Interviewer: The target is the FlgN protein from Stakelama, possibly just one domain of it: MAAELLDLMQAMARITEQETELLYEHAPRAEIEEVVRDKIRLAAALDAQLARMERENPKWRAEIDPELRVELAEAAERMANSAKANGIALERKIAFAEDLILAIEQDTRRRRGSTSASYGAGGMMQRADLPSPIAINTQL

The starting antibody Fv has a heavy chain (HC) and a light chain (LC), each numbered sequentially: VH: QVQLQESGPGLVEPSGTLSLTCAVSGGSISSVYWWTWVRQTPGTGLEWIGEINSSGSTNYNPSLKSRVTISVDKSKNQFSLKLSSVIAADTAAYYCARTRDPSRSGLYWGQGTLVTVSS VL: DIQMTQSPSSLSASVGDRVSITCRASQNISLYLNWYQQKPGKAPKLLINAFNLQPSGVPSRVSGSGSGTDFTLTISSLQSEDFATYYCQQAYNSPLTFGQGTKVEIK

Structure prediction before any mutation:
């Protein structure tokens, strides 16, 4: 179940990167819409997988093999980075990526109580790096 | 909608070269897609031939690799198949197709074209 | 190469029946399996994408399930347009490989 979660997270990051590549290439709207529809379905599959894992074993986060935990953390970071580059994926999926990152960080914090999630200028970062996520969402 | 249409000679002599072109319309040959050839015979079923991306990188079925060349022409929005040294067993319906990832996504198929290798 | 084995090779069914077609991979392919429908004289049509995802335009009565080595295509209430040949295809490793097909006939 956790290995399937990893595959879903990697696929989600990849399809988001592909959508962004199509935008840079000025691909026809129909092609971008096709990728967006598949991205939405894949996101629903990811949500369903997480819900199933929670129902079947609420302690799954604590029981992850250490090597798989590293791969999941890397996949979550890739999802978050691809979502930021894409704007639309950021708005729709920011809650998911943040929850998974927080769950991994909560395990780290339980060991030491790290506060690596302290804020800087979050609003400034978003303005500089995101090309207009709200406008992109309404256009796409 | 993206549409794929095969074209080329329907009859090829033994030891000759089968040459097909796939025209892409309603979309472009872009960096996110892999462009694929598949063939089908009643006896052997569906057989993946190979694929190419917009940068010209290819993957071929090892069983056909020595005889297969797939190429892309972005200016014409087309990709092509050449199969050399054909034999009767190469008689098949040939399909072009598109996928977003060589091993991660399903195929969107063209119309298909029958190629007969006559002795 | 990853070998894909479908069963049954053919089946006879009536409109309204529930039918299931299985596909077995010779090794673990995770969730990377596609299903296609092909009618005589036509190109194959994607029915189920990897991760058991249903594309736009595919009726809700058609679903995919399974992971690893064992996969099932299910048509919950067979319609007249569902009489066709169905193929599975692994999308895990090159070369991409297909099952031999399952013919669904009216009887």
């Amino acid at each position: 179940m956790a290995a399937e979660l990893l595959d879903l997270m990697q696929a989600m990051a990849r399809i988001t990167e592909q959508e962004t590549e199509l935008l840079y290439e000025h691909a026809p709207r129909a092609e971008i819409e096709e990728v967006v529809r598949d991205k939405i379905r894949l996101a629903a599959a990811l949500d369903a997988q997480l819900a199933r894992m929670e129902r079947e074993n609420p302690k799954w986060r604590a029981e992850i093999d250490p090597e798989l935990r590293v791969e999941l953390a890397e996949a979550a970071e890739r999802m978050a980075n691809s979502a930021k580059a894409n704007g639309i994926a950021l708005e729709r999926k920011i809650a998911f990526a943040e929850d998974l990152i927080l769950a991994i960080e909560q395990d780290t914090r339980r060991r030491r109580g790290s506060t690596s999630a302290s804020y800087g200028a979050g609003g400034m970062m978003q303005r500089a790096d995101l090309p207009s996520p709200i406008a992109i969402n309404t256009q796409l | 909608q993206v549409q794929l249409q095969e074209s080329g000679p329907g009859l090829v002599e033994p030891s000759g070269t089968l040459s097909l072109t796939c025209a892409v319309s309603g979309g472009s040959i872009s960096s996110v897609y892999w462009w694929t050839w598949v063939r089908q015979t009643p006896g052997t079923g569906l057989e993946w031939i190979g694929e190419i991306n917009s940068s010209g990188s290819t993957n071929y079925n090892p069983s056909l690799k020595s005889r297969v060349t797939i190429s892309v022409d972005k200016s014409k929005n087309q990709f092509s198949l050449k199969l050399s040294s054909v034999i009767a067993a190469d008689t098949a319906a040939y399909y072009c197709a598109r996928t977003r990832d060589p091993s991660r996504s399903g195929l969107y198929w063209g119309q298909g074209t029958l190629v007969t290798v006559s002795s | 190469d990853i070998q894909m084995t479908q069963s049954p090779s053919s089946l006879s069914a009536s409109v309204g029946d529930r039918v299931s077609i299985t596909c077995r991979a010779s090794q673990n392919i995770s969730l990377y399996l596609n299903w296609y429908q092909q009618k005589p004289g036509k190109a194959p049509k994607l029915l189920i994408n990897a991760f058991n995802l249903q594309p736009s335009g595919v009726p809700s009565r058609v679903s995919g399930s399974g992971s690893g080595t064992d996969f099932t295509l299910t048509i919950s209430s067979l319609q007249s347009e569902d009489f066709a040949t169905y193929y599975c295809q692994q999308a895990y490793n090159s070369p991409l490989t297909f099952g031999q097909g399952t013919k669904v006939e009216i009887k």

How does it sit?

Designer: It lies across a helical surface. The HC loops meet target Gln18, Glu21, Leu22 and Glu25, with CDR-H3 forming salt bridges to Arg14, Glu34 and Asp38. The LC covers target Glu4, Asp7, Leu8, Ala11, Arg41 and Leu42. All structures and binding effects here come from computation, not experiment.

Interviewer: HC Val32 packs against target Gln18, Glu21 and Leu22, and HC Asp101 pairs with Arg14. What does HC V32A + D101Y do?

Designer: It is computed to be strongly unfavorable. Tyr101 reaches target Ile15, Val35 and Asp38, while Ala32 makes a backbone hydrogen bond to Glu25. These probably cannot replace the lost packing and salt bridge, though either mutation could be responsible.

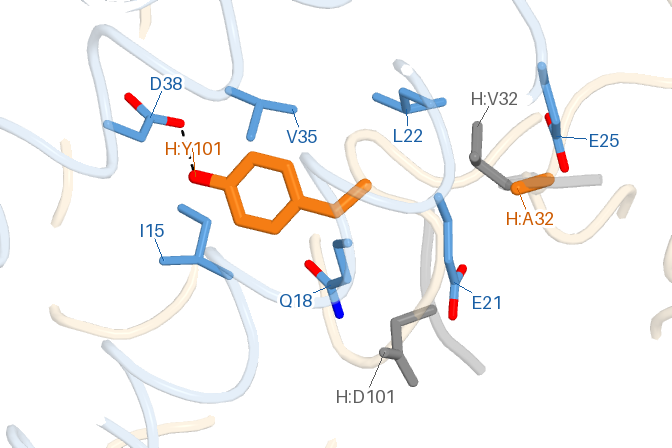
HC V32A + D101Y near target Gln18, Leu22 and Asp38, with the old binder overlaid on the new pose; old side chains are gray, new ones orange and target residues blue. Each close-up shows one of several predicted models, with close polar atoms joined by dashes; the description keeps to bonds found in a majority of the models.

Interviewer: And HC G27Y + LC F51K? Gly27 grazes target Pro28 and Glu31, while Phe51 rests on Asp7, Leu8, Ala11 and Leu42.

Designer: That pair is computed to be very unfavorable, and no reliable pose emerges. Lysine plausibly suits that largely nonpolar patch poorly, but replacing the flexible glycine may also matter.

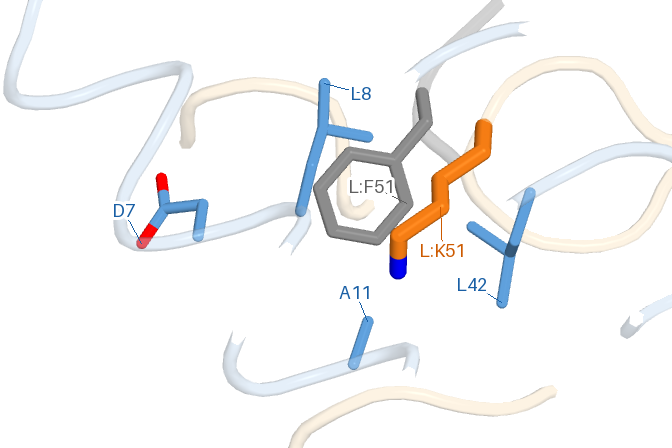
LC F51K with target Asp7, Leu8, Ala11 and Leu42.

Interviewer: HC Tyr33 only brushes target Leu22, Glu31, Glu34 and Val35. How does Y33N fare?

Designer: The prediction is unfavorable. Asn33 keeps just a faint contact with Glu31, although HC Arg100 gains contacts with target Glu34 and Val35. The larger ring may fill space usefully despite its light touch.

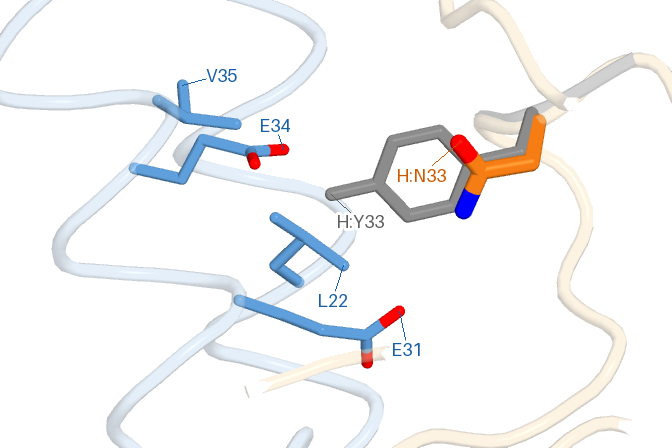
HC Y33N with target Leu22, Glu31, Glu34 and Val35.

Interviewer: What about HC S28R + S31A? Ser28 hydrogen-bonds to target Glu31 through its backbone, and Ser31 bonds to Glu25.

Designer: This is computed to be roughly neutral, so the baseline, our best design so far, stays. Ala31 loses the bonds to Glu25, but Arg28 binds that residue's backbone, and HC Arg100 picks up target Glu34 and Val35. Gains and losses may cancel.

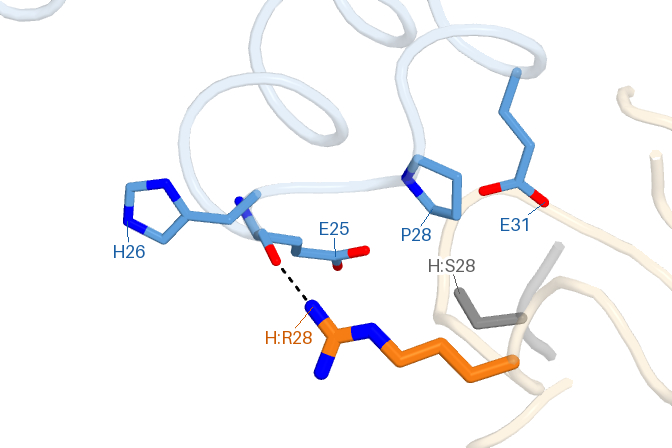
HC S28R with target Glu25, His26, Pro28 and Glu31.

Interviewer: LC Tyr32 lies against target Asp7. What happens with Y32D?

Designer: It comes out strongly unfavorable in the computation. Asp32 pairs with target Arg14, but the pose shifts: HC Asp101 loses its own bridge to Arg14, and HC packing on Leu22 and Gln18 is disrupted. The new acid seems to compete for an arginine that already has a partner.

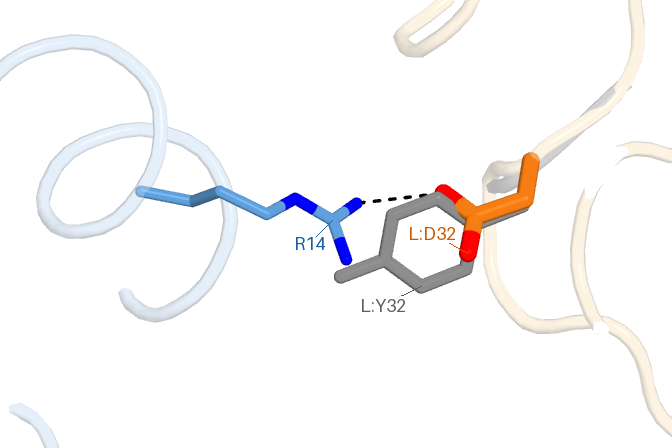
LC Y32D with target Arg14, the old binder overlaid on the new pose.

Interviewer: Take HC S28K + LC S56D. Ser28 has that backbone bond to target Glu31, and Ser56 hydrogen-bonds to Arg41.

Designer: The variant is computed to be favorable and becomes the baseline. Asp56 forms salt bridges with target Arg37 and Arg41, whereas Lys28 hardly meets Glu31. Matching an acid to this basic patch is the likelier explanation, though neither mutation is tested alone.

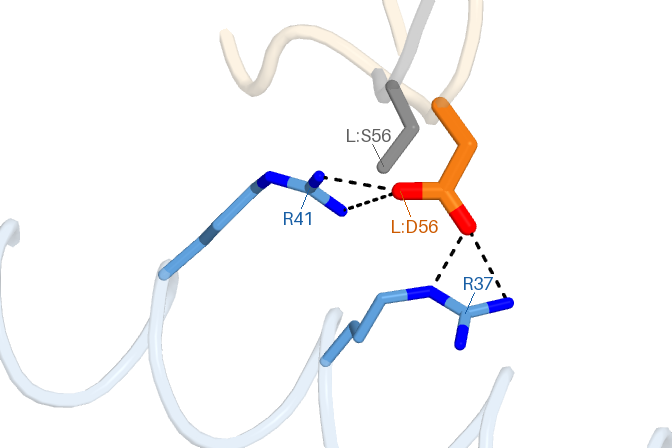
LC S56D with target Arg37 and Arg41.

Interviewer: HC Arg98 pairs with target Glu34. HC Arg100 now bridges Glu34 and Asp38 and contacts Gln18 and Val35. What of HC R98H + R100N?

Designer: It is computed to be heavily unfavorable, leaving no dependable pose. Histidine and asparagine are shorter and largely uncharged, so the loop presumably loses its hold on those acids.

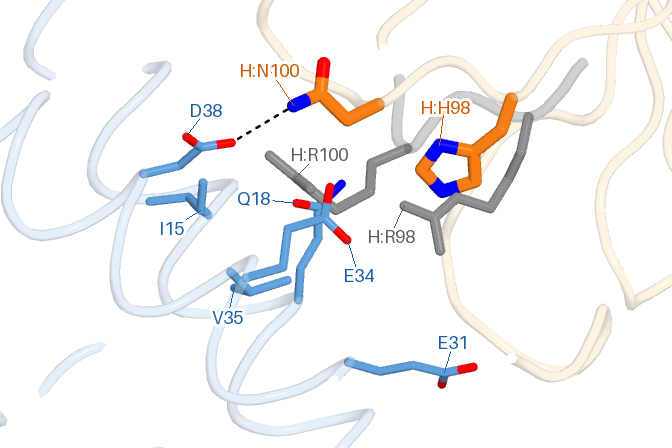
HC R98H + R100N near target Gln18, Glu34, Val35 and Asp38.

Interviewer: HC Tyr108 just skims target Glu34. Does Y108R change anything?

Designer: The computed effect is about neutral, and it is not kept. Arg108 makes no lasting target contact. Having an acid nearby apparently does not guarantee a salt bridge.

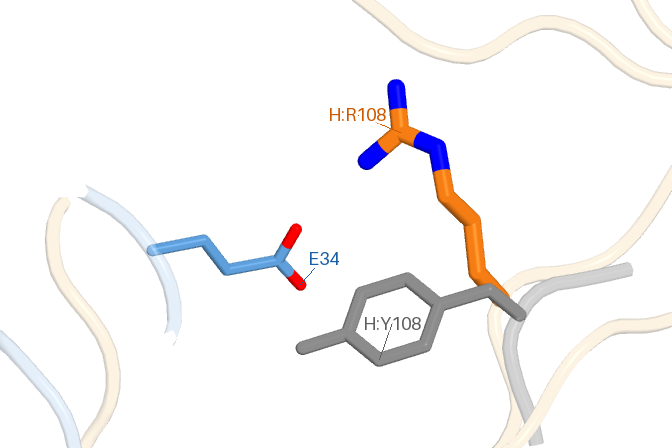
HC Y108R with target Glu34.

Interviewer: How about HC R98N + LC Q54D? Arg98 has its bridge to target Glu34, and Gln54's backbone bonds to Arg41.

Designer: Together they are computed to be unfavorable. Asp54 retains the backbone bond without adding a salt bridge, while Asn98 lets go of the target and neighboring CDR-H3 contacts rearrange. Losing the bridge to Glu34 is the likely cost.

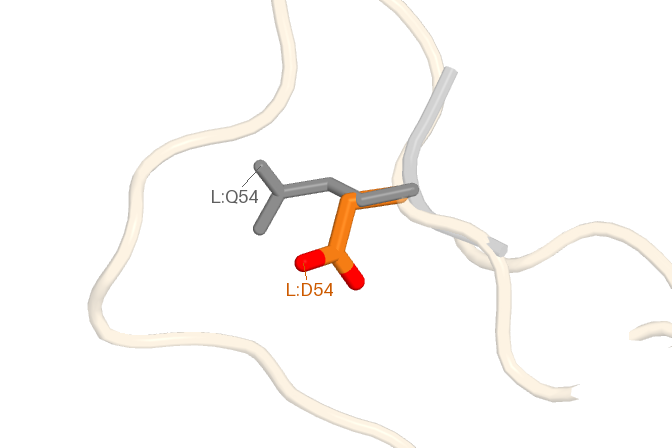
LC Q54D, with no target residue close enough to be drawn.

Interviewer: LC Phe51 covers target Asp7, Leu8, Ala11 and Leu42. What does F51V do?

Designer: This mutation alone is computed to be strongly unfavorable. Val51 holds no stable contact with the target. Being nonpolar seems insufficient: the patch probably needs the ring's reach and breadth, which lysine also lacks.

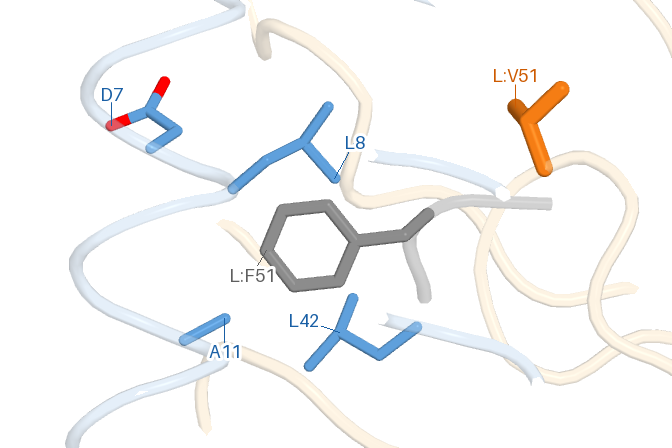
LC F51V with target Asp7, Leu8, Ala11 and Leu42.

Interviewer: Consider HC S31D + LC D56E. Ser31 bonds to target Glu25, and Asp56 bridges Arg37 and Arg41.

Designer: The computed result is unfavorable. Glu56 preserves those bridges, but Asp31 disengages from the target. Repulsion from Glu25 is a plausible cause, since the variant with uncharged Ala31 holds level, though both variants carry another mutation.

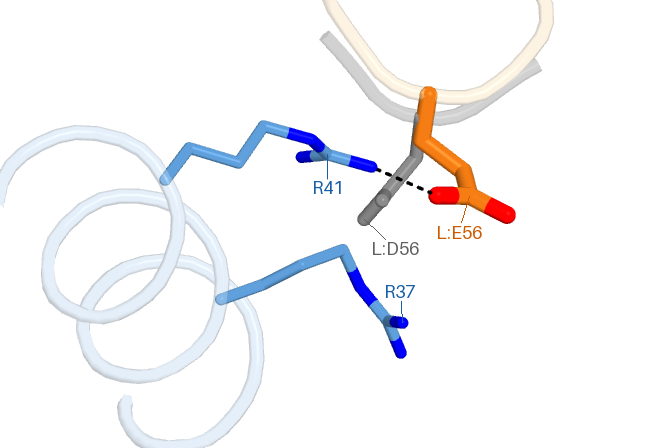
LC D56E with target Arg37 and Arg41.

Interviewer: LC Pro55 has only glancing contact with target Arg41. What about P55A?

Designer: It is computed to be favorable and joins the baseline. Ala55 makes equally little contact, and LC Asp56 now lies near the like-charged target Asp38, so the contacts do not explain the gain. Removing proline might let the loop settle differently.

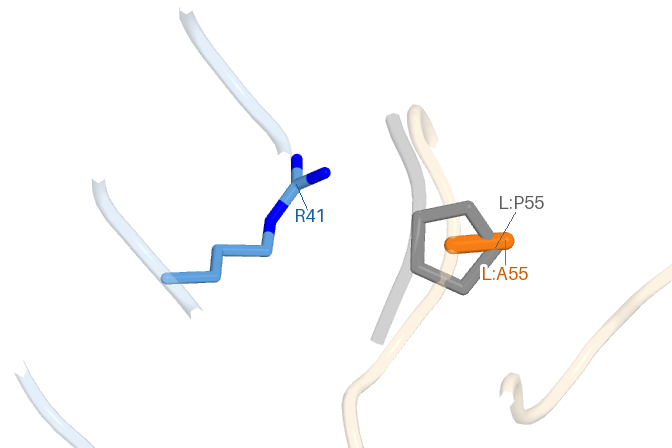
LC P55A with target Arg41.

Interviewer: Neither HC Thr99 nor HC Ser103 touches the target consistently. How does T99V + S103F fare?

Designer: The pair is computed to be favorable, and both mutations carry forward. Val99 stays out of contact, while Phe103 packs on target Asp38 and Leu42. HC Pro102 gains packing on Ala11 and Arg14, and HC Asp101 takes over a backbone bond to Gln18 from Arg100. Some packing on Asp38 by Arg100 disappears, as does a hydrogen bond from LC Tyr32 to Asp7. The ring's added coverage probably helps, but Val99 could contribute by shaping the loop.

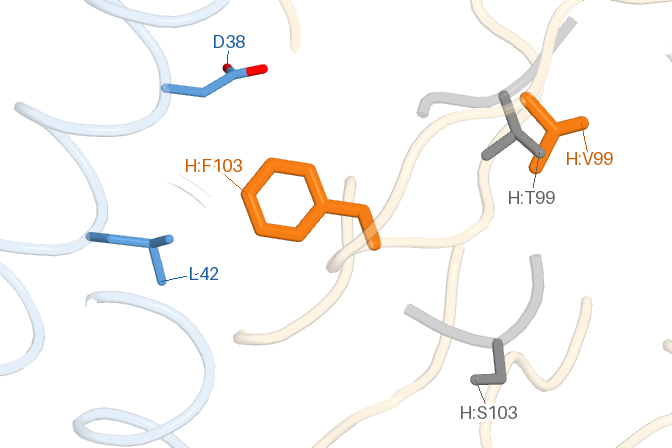
HC T99V + S103F with target Asp38 and Leu42, the old binder overlaid on the new pose.

Interviewer: HC Pro102 now nestles against target Ala11, Arg14 and Ile15, and LC Leu53 against Arg41 and Leu42. What does HC P102Y + LC L53S give?

Designer: A strongly unfavorable prediction. Tyr102 contacts Ile15, Gln18 and Asp38 instead, and Ser53 scarcely reaches Arg41. HC Ser31, Arg100 and Asp101 also lose contacts. A bulkier residue may distort CDR-H3 while the serine leaves Leu42 less covered; their shares cannot be separated.

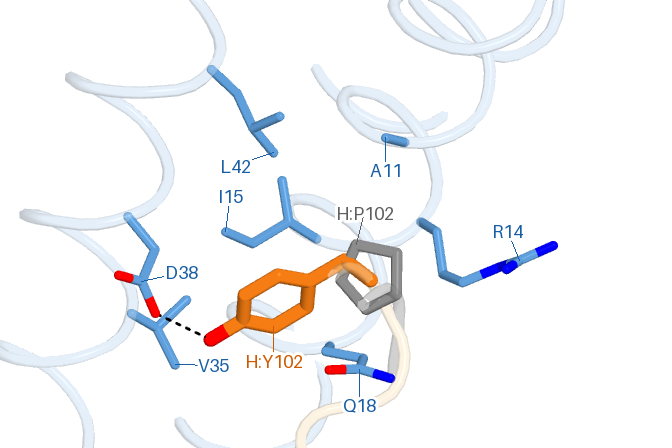
HC P102Y near target Ala11, Arg14, Ile15, Gln18 and Asp38.

Interviewer: HC Arg100 packs on target Gln18 and Val35 and bridges Glu34 and Asp38. And R100G?

Designer: It is computed to be severely unfavorable, with no trustworthy pose. Glycine removes both charge and packing and may loosen the loop. As with the variant containing Asn100, this suggests the arginine anchors the interface.

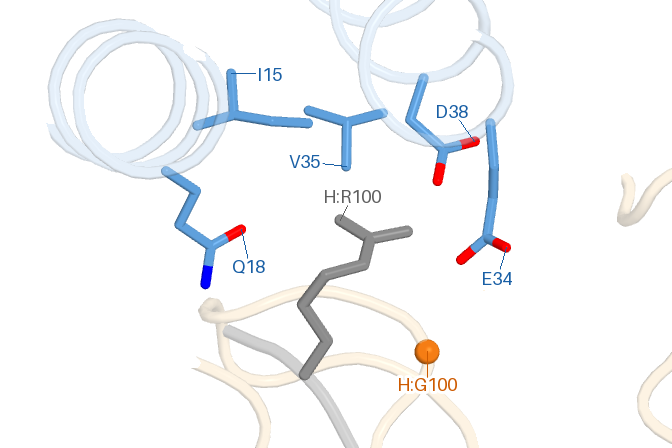
HC R100G near target Gln18, Glu34, Val35 and Asp38, the variant overlaid on the earlier design's pose.

Interviewer: Which design comes out best overall?

Designer: The one carrying HC S28K + T99V + S103F and LC P55A + S56D. It is computed to be far more favorable than the start, with a confidently predicted interface: VH: QVQLQESGPGLVEPSGTLSLTCAVSGGKISSVYWWTWVRQTPGTGLEWIGEINSSGSTNYNPSLKSRVTISVDKSKNQFSLKLSSVIAADTAAYYCARVRDPFRSGLYWGQGTLVTVSS VL: DIQMTQSPSSLSASVGDRVSITCRASQNISLYLNWYQQKPGKAPKLLINAFNLQADGVPSRVSGSGSGTDFTLTISSLQSEDFATYYCQQAYNSPLTFGQGTKVEIK

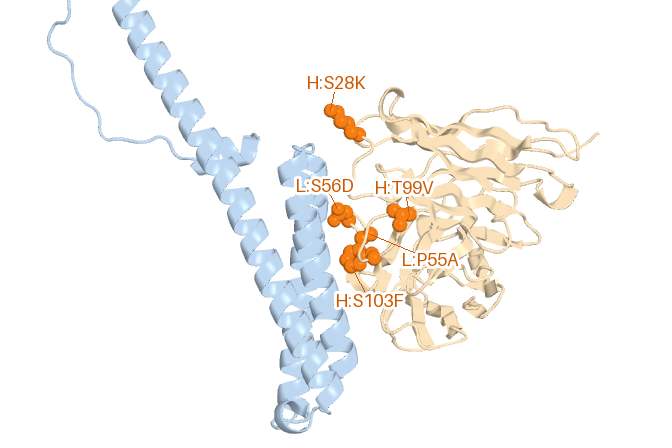
The final complex, with the target pale blue, the binder pale orange and side chains that differ from the start as orange spheres.

Interviewer: So what does this target want from a binder?

Designer: The predictions favor charges matched to each patch: arginine at HC 100, and probably HC 98, for target Glu34 and Asp38, Asp at HC 101 for Arg14, and an acid at LC 56 for Arg37 and Arg41. They favor a broad ring at LC 51 over target Leu8, Ala11 and Leu42, tyrosines at HC 33 and LC 32, and alanine over proline at LC 55.

On evidence from paired mutations, they also favor Phe at HC 103 and Leu at LC 53 against target Leu42, Val at HC 32 against Leu22, and compact Pro at HC 102. They argue against shrinking the anchoring side chains, placing an acid beside target Glu25, or adding one that competes for Arg14.